# Minibinder design against a Richelia YozE SAM-like domain

The target is a YozE SAM-like domain-containing protein from an unclassified Richelia, possibly just one domain of it.

Target sequence: MSVLSFRSWLTEFHRGQDTSLGDLYADATRVYRKPFQTNFADIWEGETVESLKSFMQKSMAGEGAWDVFYEAEREYNKYVKSQSKQLS

Starting binder: MTKEELFAELAEIVASAVFLDREAKARVRERSREIRAAVEAMPEPTSEELEEAYREMVEFLREVLGEQRQ

Structure prediction before any mutation:
């Protein structure tokens, strides 16, 4: 069994959940029209922790959202580590 | 502006509340519901009244974003 990417991990374990991590995924992938404009907002299309970080920087994310991002990074790193143990 | 157009714009404003904490998101959703209810209570709202409701929601979102993205 292969280790899920960060995006796949969020999708598998957190999409649709009524939690901060579920909100993070939903916010990163939500399709909406920008207020006061006719164009749609970009969505996060990357696979890695770093790609979400870059997207959130570009999106001017608030401090609360950054707290959740670092929680997601920590939990993903724990997942990756747990998968290394199982493979041995 | 029609009532239908206003409600569509309110939905877009709520959807645009990304990367905010859960309390701020709840405030935005609640404000949208309050404005919808106020408009529904109007027997025949004018276009100007609907535009004012829209501006009220827009200003609320800007206030919330300013609090969150300091």
């Amino acid at each position: 069994m292969s280790v899920l990417s960060f995006r796949s991990w969020l999708t598998e374990f957190h999409r649709g959940q009524d939690t901060s991590l579920g909100d993070l995924y939903a916010d990163a992938t939500r399709v909406y029209r920008k207020p006061f404009q006719t164009n749609f907002a970009d969505i996060w299309e990357g696979e890695t922790v770093e790609s979400l970080k870059s997207f959130m920087q570009k999106s001017m994310a608030g401090e609360g959202a950054w707290d959740v991002f670092y929680e997601a990074e920590r939990e993903y790193n724990k997942y990756v580590k747990s998968q290394s143990k199982q493979l041995s | 502006m029609t009532k239908e157009e206003l409600f569509a714009e309110l939905a877009e404003i709520v959807a645009s509340a990304v990367f905010l904490d859960r309390e701020a998101k709840a405030r935005v959703r609640e404000r949208s519901r309050e404005i919808r209810a106020a408009v529904e209570a109007m027997p025949e709202p004018t276009s100007e009244e609907l535009e004012e409701a829209y501006r009220e929601m827009v200003e609320f979102l800007r206030e919330v974003l300013g609090e969150q993205r300091q």

All structures and effects on binding are computed estimates, and none has been tested by experiment.

## Step 1: A17V+Q68L

Binder loop residue Ala17 grazes the target's Arg30, and Gln68 in helix 3 brushes the target's Gly62 and Glu63. Taken as a pair, A17V+Q68L appears to disfavor predicted binding. The variant cannot be placed reliably on the target, which such faint contacts do not explain. The starting binder remains the template, meaning the best design so far.

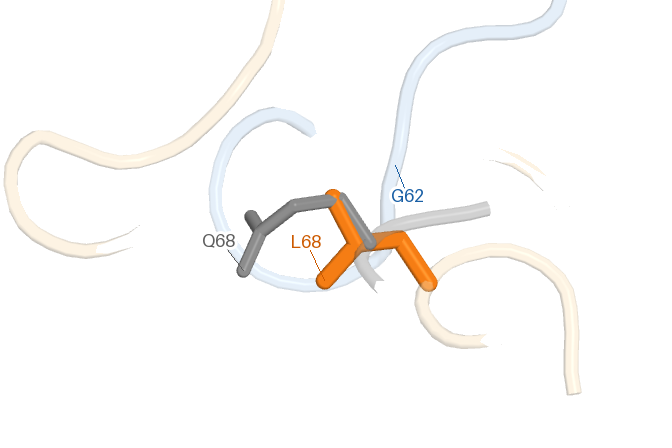
Q68L near target Gly62, with the old side chain in gray, the new one in orange and target residues in blue. Throughout, dashed lines are the polar contacts of just the one model drawn; the text counts only contacts that most of the models share.

## Step 2: L20E+Q68E

Binder loop residue Leu20 just reaches the target's Asp27, and Gln68 skirts the target's Gly62 and Glu63. Carrying L20E+Q68E, the binder is predicted to be impaired relative to the template, which is kept. No dependable complex emerges. A new carboxylate near Asp27 could be repelled, though the two mutations are not separated.

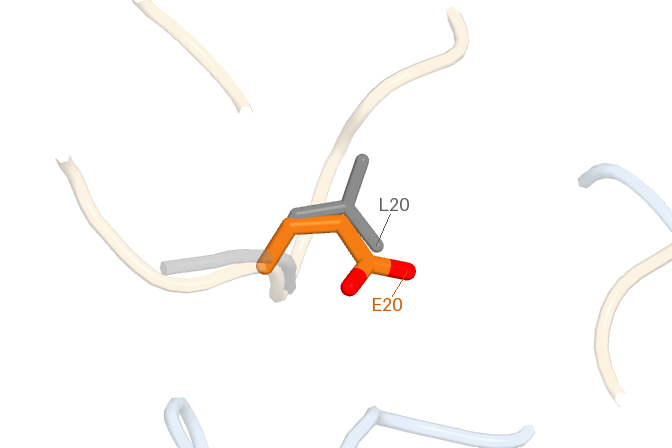
L20E, with no target residue near enough to be drawn.

## Step 3: E12L+V18R

Glu12 in binder helix 1 rests against the target's Arg33 and hydrogen-bonds to its backbone. Binder loop residue Val18 contacts the target's Asp27, Arg30 and Tyr32. E12L+V18R improves predicted binding and becomes the template.

Leu12 gives up the hydrogen bond but covers both Arg33 and Pro35. Arg18 keeps Asp27 and Tyr32, exchanges Arg30 for Phe55, and hydrogen-bonds to the target's Asp42 backbone. Binder Met1 and Glu9 also gain the target's Phe36, while binder Phe19 loses the target's Ala65. Leucine plausibly suits the nonpolar proline ring, and arginine's length and charge suit an aromatic, acidic patch, but either mutation could carry the gain.

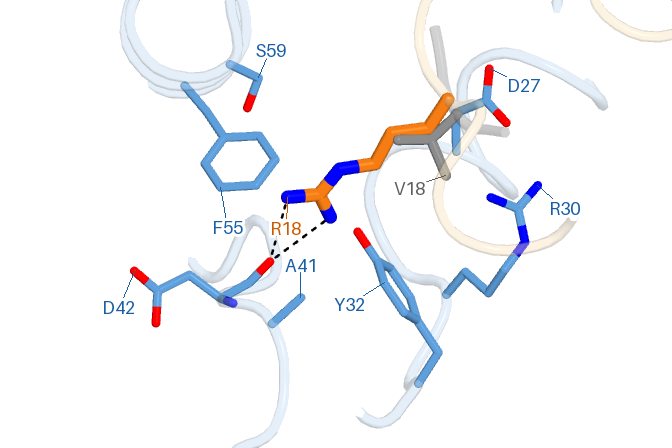
V18R among target Asp27, Arg30, Tyr32, Asp42 and Phe55.

## Step 4: M1V+R18N

The binder's Met1 lies on the target's Phe36, while Arg18 spans the target's Asp27, Tyr32, Phe55 and Asp42 backbone. Taken together, these mutations appear to strongly disfavor predicted binding, and both are dropped. The model finds no convincing placement. Each new side chain is shorter and may fall short of the old partners.

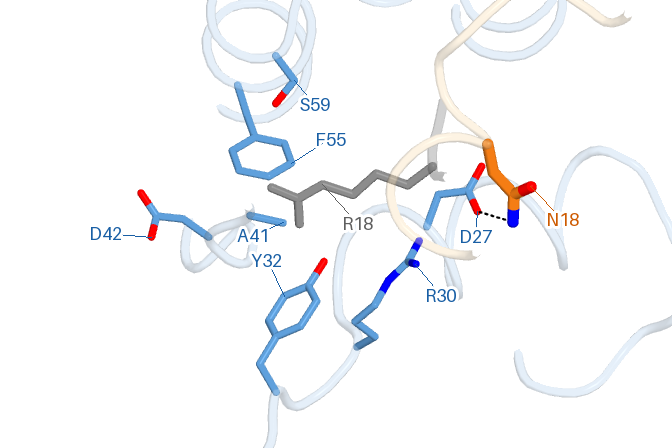
R18N with target Asp27, Tyr32, Asp42 and Phe55.

## Step 5: E9I+L12M

In binder helix 1, Glu9 forms a salt bridge with the target's Arg33, leans on Phe36 and hydrogen-bonds to that residue's backbone. Binder Leu12 covers the target's Arg33 and Pro35. With E9I+L12M, predicted binding is severely impaired, so the template stands. The binding mode becomes uncertain. Isoleucine's side chain can make neither polar interaction, making E9I the likelier cause.

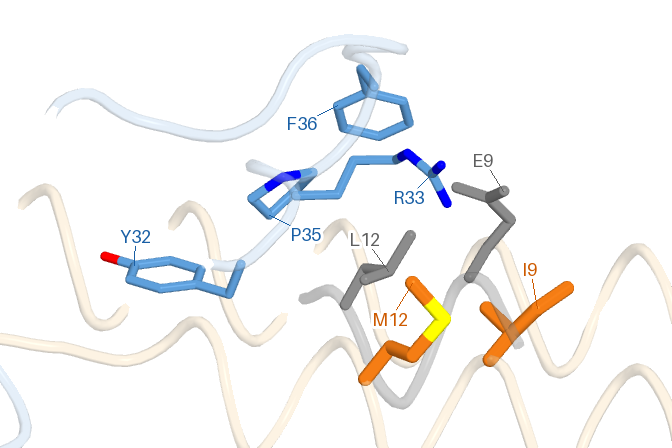
L12M and E9I beside target Arg33, Pro35 and Phe36.

## Step 6: E9W+R69Y

Binder Glu9 links the target's Arg33 and Phe36, and Arg69 in helix 3 rests on the target's Met60. E9W+R69Y greatly weakens predicted binding and is discarded. No trustworthy complex is obtained. Tryptophan might seem a match for Phe36, but it adds bulk and forfeits the salt bridge. Tyr69 may also contribute.

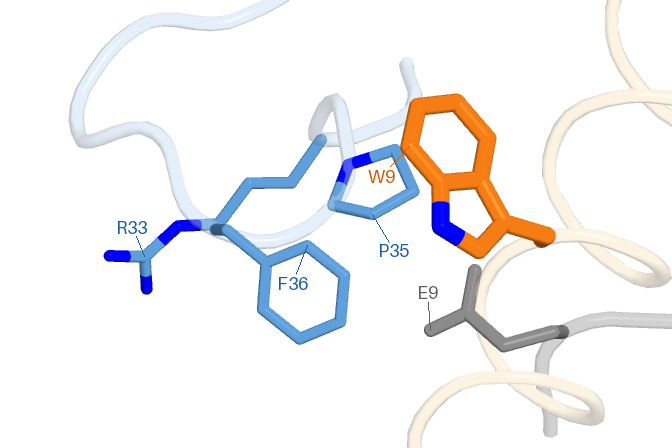
E9W next to target Arg33, Pro35 and Phe36.

## Step 7: E9N+L12I+R18V

Binder Glu9 and Leu12 share the target's Arg33 to Phe36 stretch, and Arg18 reaches the target's Asp27, Tyr32, Asp42 and Phe55. As a set, these mutations appear to strongly disfavor predicted binding, and none is kept. The binder's position is unresolved. Val18 was tolerated in the starting design, so its return is probably not the whole cause. Asn9 is polar but lacks glutamate's charge and reach.

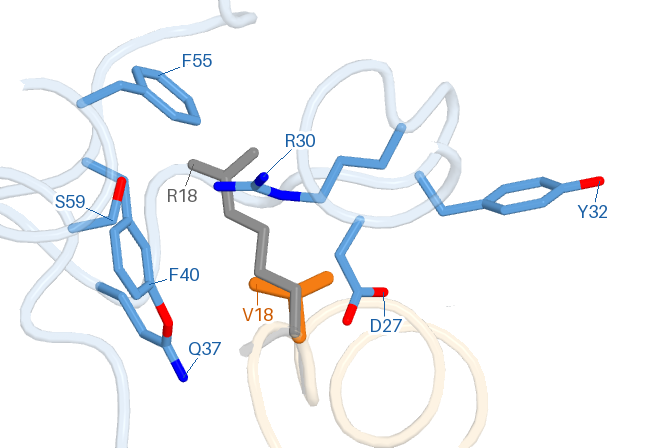
R18V with target Asp27, Arg30, Tyr32 and Phe55.

## Step 8: L12Q+R22S

Binder Leu12 sits against the target's Arg33 and Pro35. Arg22, in binder helix 2, forms salt bridges with the target's Asp18 and Asp23 and touches Thr19. Carrying L12Q+R22S, the binder is impaired in predicted binding, and the template is unchanged.

Gln12 stays on Arg33 and hydrogen-bonds to its backbone, as the original glutamate did, but loses Pro35. Ser22, short and neutral, makes no lasting contact with the target. Losing the charge pairs, the proline contact or both probably accounts for the decline.

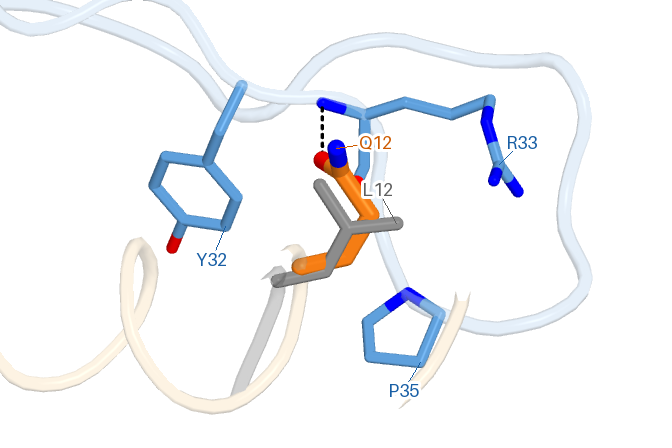
L12Q beside target Tyr32, Arg33 and Pro35.

## Step 9: S16N+D21Q

Ser16 in binder helix 1 nestles against the target's Tyr32, while binder loop residue Asp21 has no persistent partner on the target. S16N+D21Q sharply weakens predicted binding and is set aside. The complex cannot be modeled with confidence. Asparagine may be too large for the space by Tyr32, although Gln21 could disturb the binder's loop.

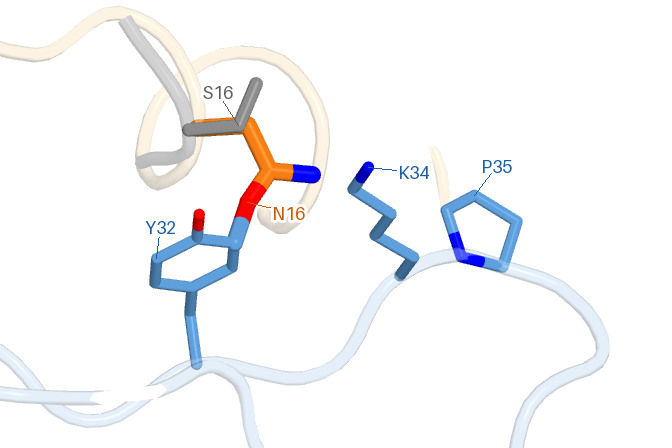
S16N near target Tyr32, Lys34 and Pro35.

## Step 10: I13V+Q68E

Ile13 in binder helix 1 contacts the target's Pro35, and Gln68 lightly touches the target's Gly62 and Glu63. Taken together, I13V+Q68E appears to favor predicted binding, and this variant becomes the template.

Val13 keeps Pro35 with a smaller side chain. Glu68 forms a backbone-to-backbone hydrogen bond with Glu63, and binder Arg22 now also lies against the target's Asp23. A backbone bond does not need glutamate's charge, so the gain may reflect a subtle reseating of the binder. Q68E also featured in the weaker variant of step 2, so its effect may depend on the accompanying mutations.

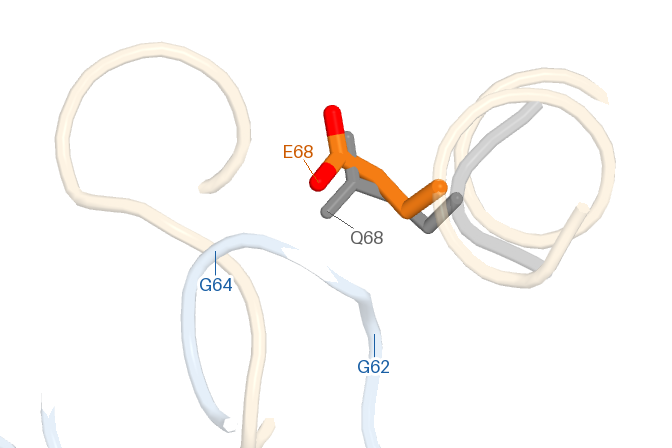
Q68E near target Gly62 and Gly64.

## Step 11: A15Q+P43D+E51M

Ala15 in binder helix 1 touches the target's Tyr32 and hydrogen-bonds through its backbone to the target's Arg30. Binder Pro43, in a loop, and Glu51, in helix 3, have no regular target contacts. With all three mutations, predicted binding is essentially unchanged, and the template is retained.

Gln15 preserves alanine's interactions and adds contact with Arg30. Asp43 stays clear of the target, and Met51 only grazes the target's Phe36. Position 15 seems to accept a longer side chain, perhaps because its hydrogen bond comes from the backbone.

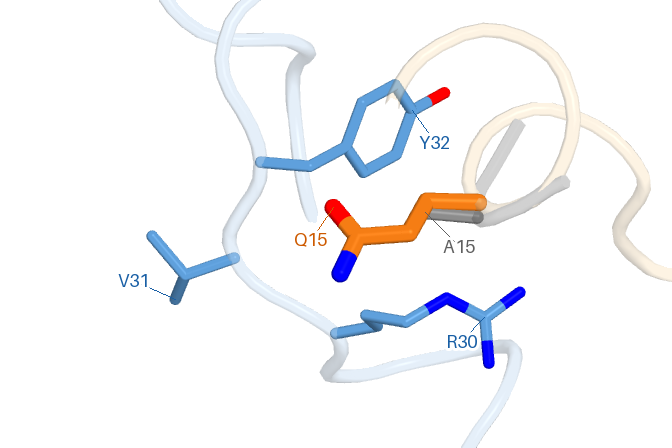
A15Q alongside target Arg30, Val31 and Tyr32.

## Step 12: V13R+S16N

Binder Val13 meets the target's Pro35, and Ser16 meets the target's Tyr32. V13R+S16N greatly weakens predicted binding and is not adopted. No reliable arrangement of the chains is found. Both mutations enlarge residues on one face of helix 1, which may crowd the target's loop, and arginine puts a charge by a nonpolar ring.

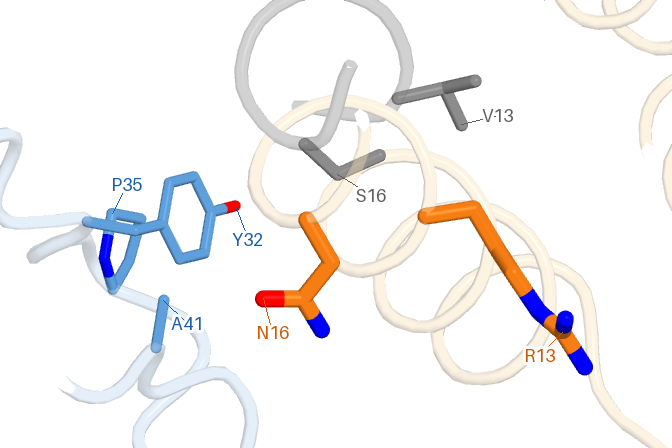
S16N and V13R with target Tyr32, Pro35 and Ala41.

## Step 13: A8L+S16N

Ala8 in binder helix 1 makes no consistent target contact, and Ser16 lies against the target's Tyr32. As a pair, A8L+S16N appears to strongly disfavor predicted binding, leaving the template in place.

Leu8 only brushes the target's Arg33. Asn16 hydrogen-bonds to the Arg33 backbone and touches the target's Pro35, but both it and binder Arg18 lose Tyr32. The new hydrogen bond seems a poor exchange for that aromatic contact. This fits the earlier Asn16 variants, though S16N is not isolated in any of them.

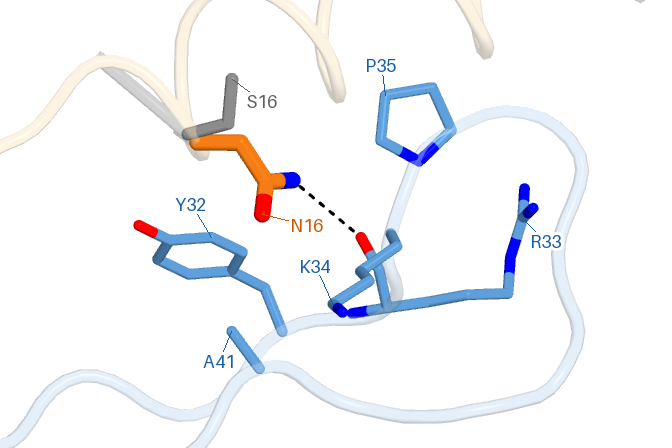
S16N among target Tyr32, Arg33, Lys34 and Pro35.

## Step 14: A8L+R18P+K25R

Binder Ala8 is free of the target, whereas Arg18 engages the target's Asp27, Tyr32, Asp42 and Phe55. Lys25 in binder helix 2 forms a salt bridge with Asp27, close to the target's like-charged Arg30. Carrying these mutations, the binder is heavily impaired in predicted binding, and the template holds. Its placement is left in doubt. Proline removes arginine's reach and constrains the loop next to binder Phe19, probably a greater disruption than the charge-preserving K25R.

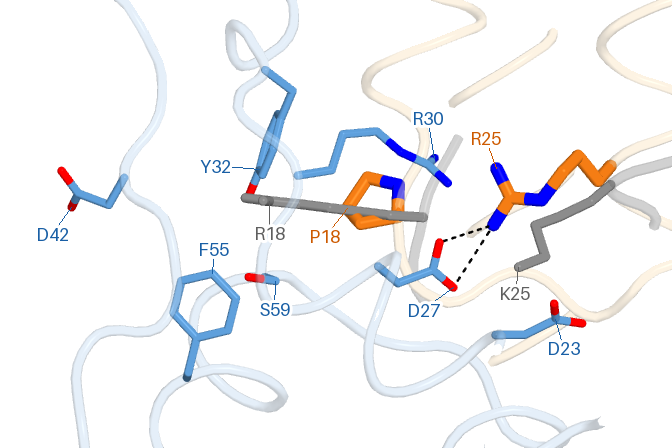
R18P and K25R with target Asp23, Asp27, Arg30, Tyr32 and Phe55.

## Step 15: A15P+E68M

Binder Ala15 touches the target's Tyr32, and its backbone bonds to the target's Arg30. Binder Glu68 shares a backbone hydrogen bond with the target's Glu63. A15P+E68M sharply weakens predicted binding, and neither mutation is kept. The model settles on no credible complex. Unlike alanine or glutamine, proline tends to break a helix and could displace the backbone facing Arg30. The role of Met68 is unclear.

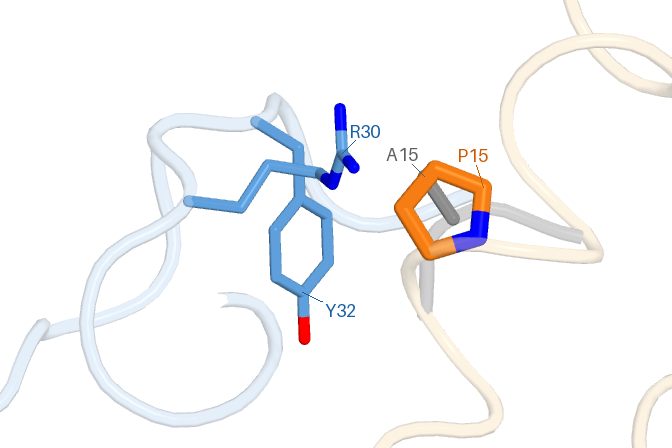
A15P beside target Arg30 and Tyr32.

## Step 16: L12E+S16N+R18E

Binder Leu12 covers the target's Arg33 and Pro35, Ser16 touches the target's Tyr32, and Arg18 extends past Tyr32 and Asp27 to Phe55 and Asp42. Taken together, the mutations appear to strongly disfavor predicted binding and are discarded. No well-defined binding mode remains. Glu18 would bring negative charge toward the target's aspartates, while Asn16 may again disturb the fit at Tyr32. Glu12 merely restores the starting residue.

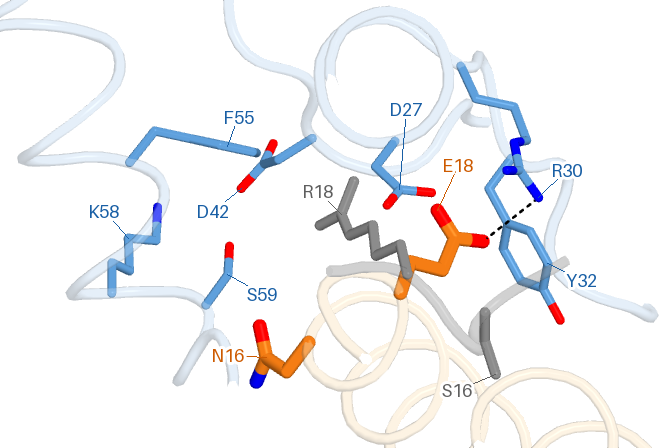
R18E and S16N with target Asp27, Arg30, Tyr32, Asp42 and Phe55.

## Step 17: D21S+E51M+L65E

Binder Asp21 skims the target's Gly64, while Glu51 and Leu65 in helix 3 have no stable target contacts. Carrying D21S+E51M+L65E, the binder is improved in predicted binding and becomes the template.

Met51 settles against the target's Phe36, and binder Tyr54 gains the target's Pro35. Ser21 and Glu65 form no sustained contacts. Flexible, nonpolar methionine suits an aromatic ring, offering a plausible reason for the gain. However, Met51 only grazed Phe36 in the neutral variant of step 11, so the other mutations may help indirectly.

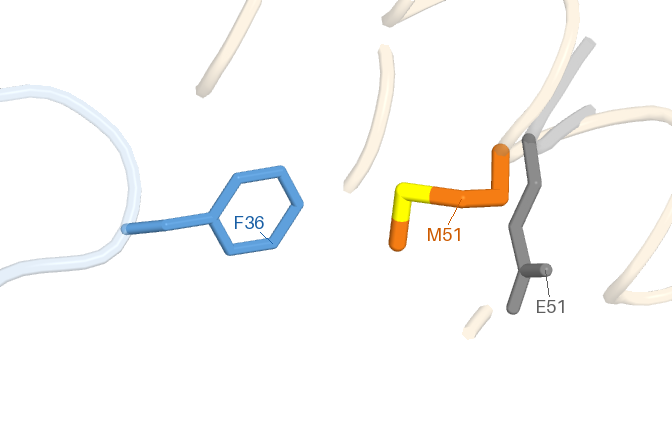
E51M next to target Phe36.

## Step 18: L12V+F19I

Binder Leu12 lies on the target's Arg33 and Pro35. Binder loop residue Phe19 sits among the target's Leu24, Asp27, Ala28, Phe55, Met56, Ser59 and Ala61, and its backbone hydrogen-bonds to Asp27 and Gly62. L12V+F19I greatly weakens predicted binding, so the template stays. The variant cannot be positioned with any certainty. Smaller, branched isoleucine probably fails to fill the pocket as the flat ring does, and valine shortens the reach at position 12.

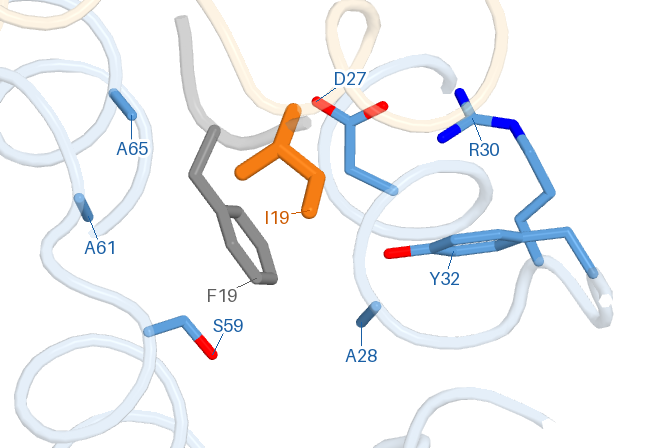
F19I laid onto the template's pose, with target Asp27, Ala28, Ser59, Ala61 and Ala65.

## What the target wants from a binder

The best design is the step 17 variant, carrying E12L+I13V+V18R+D21S+E51M+L65E+Q68E. It is predicted to bind far better than the starting binder, with a confidently modeled interface.

Final binder: MTKEELFAELALVVASARFLSREAKARVRERSREIRAAVEAMPEPTSEELMEAYREMVEFLREVEGEERQ

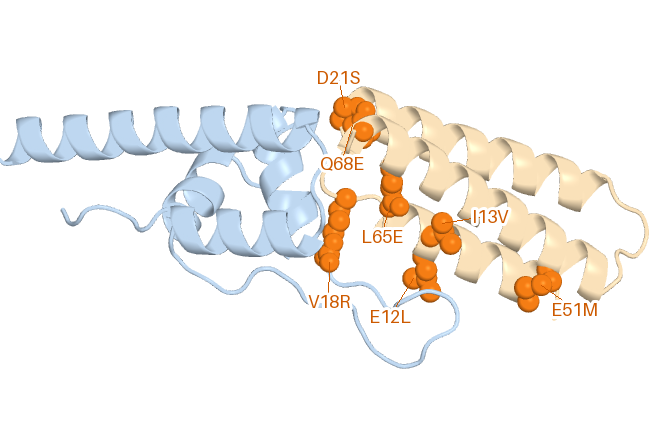
The final complex, with the target in pale blue, the binder in pale orange and side chains that differ from the start as orange spheres.

Because every step combines mutations, preferences at single positions are inferences. The predictions favor an aromatic anchor, binder Phe19, in the largely nonpolar pocket around the target's Leu24, Phe55 and Met56. Beside it they favor long, positive side chains: binder Arg18 by the target's Asp27, Tyr32 and Asp42, Arg22 by Asp18 and Asp23, and Lys25 by Asp27.

Along the target's Tyr32 to Phe36 loop, the predictions favor binder Glu9 paired with Arg33, a small Ser16 against Tyr32, and nonpolar cover for Pro35 and Phe36 from binder Met1, Leu12, Val13, Met51 and Tyr54. Binder positions 15 and 68 supply backbone hydrogen bonds, while binder Arg69 and Gln70 meet the target's Met60 and Glu63.

The predictions disfavor variants that remove the charge at binder positions 9 or 22, shorten or reverse the charge of Arg18, put arginine at 13 or asparagine at 16, introduce proline at 15 or 18, or give up the ring of Phe19.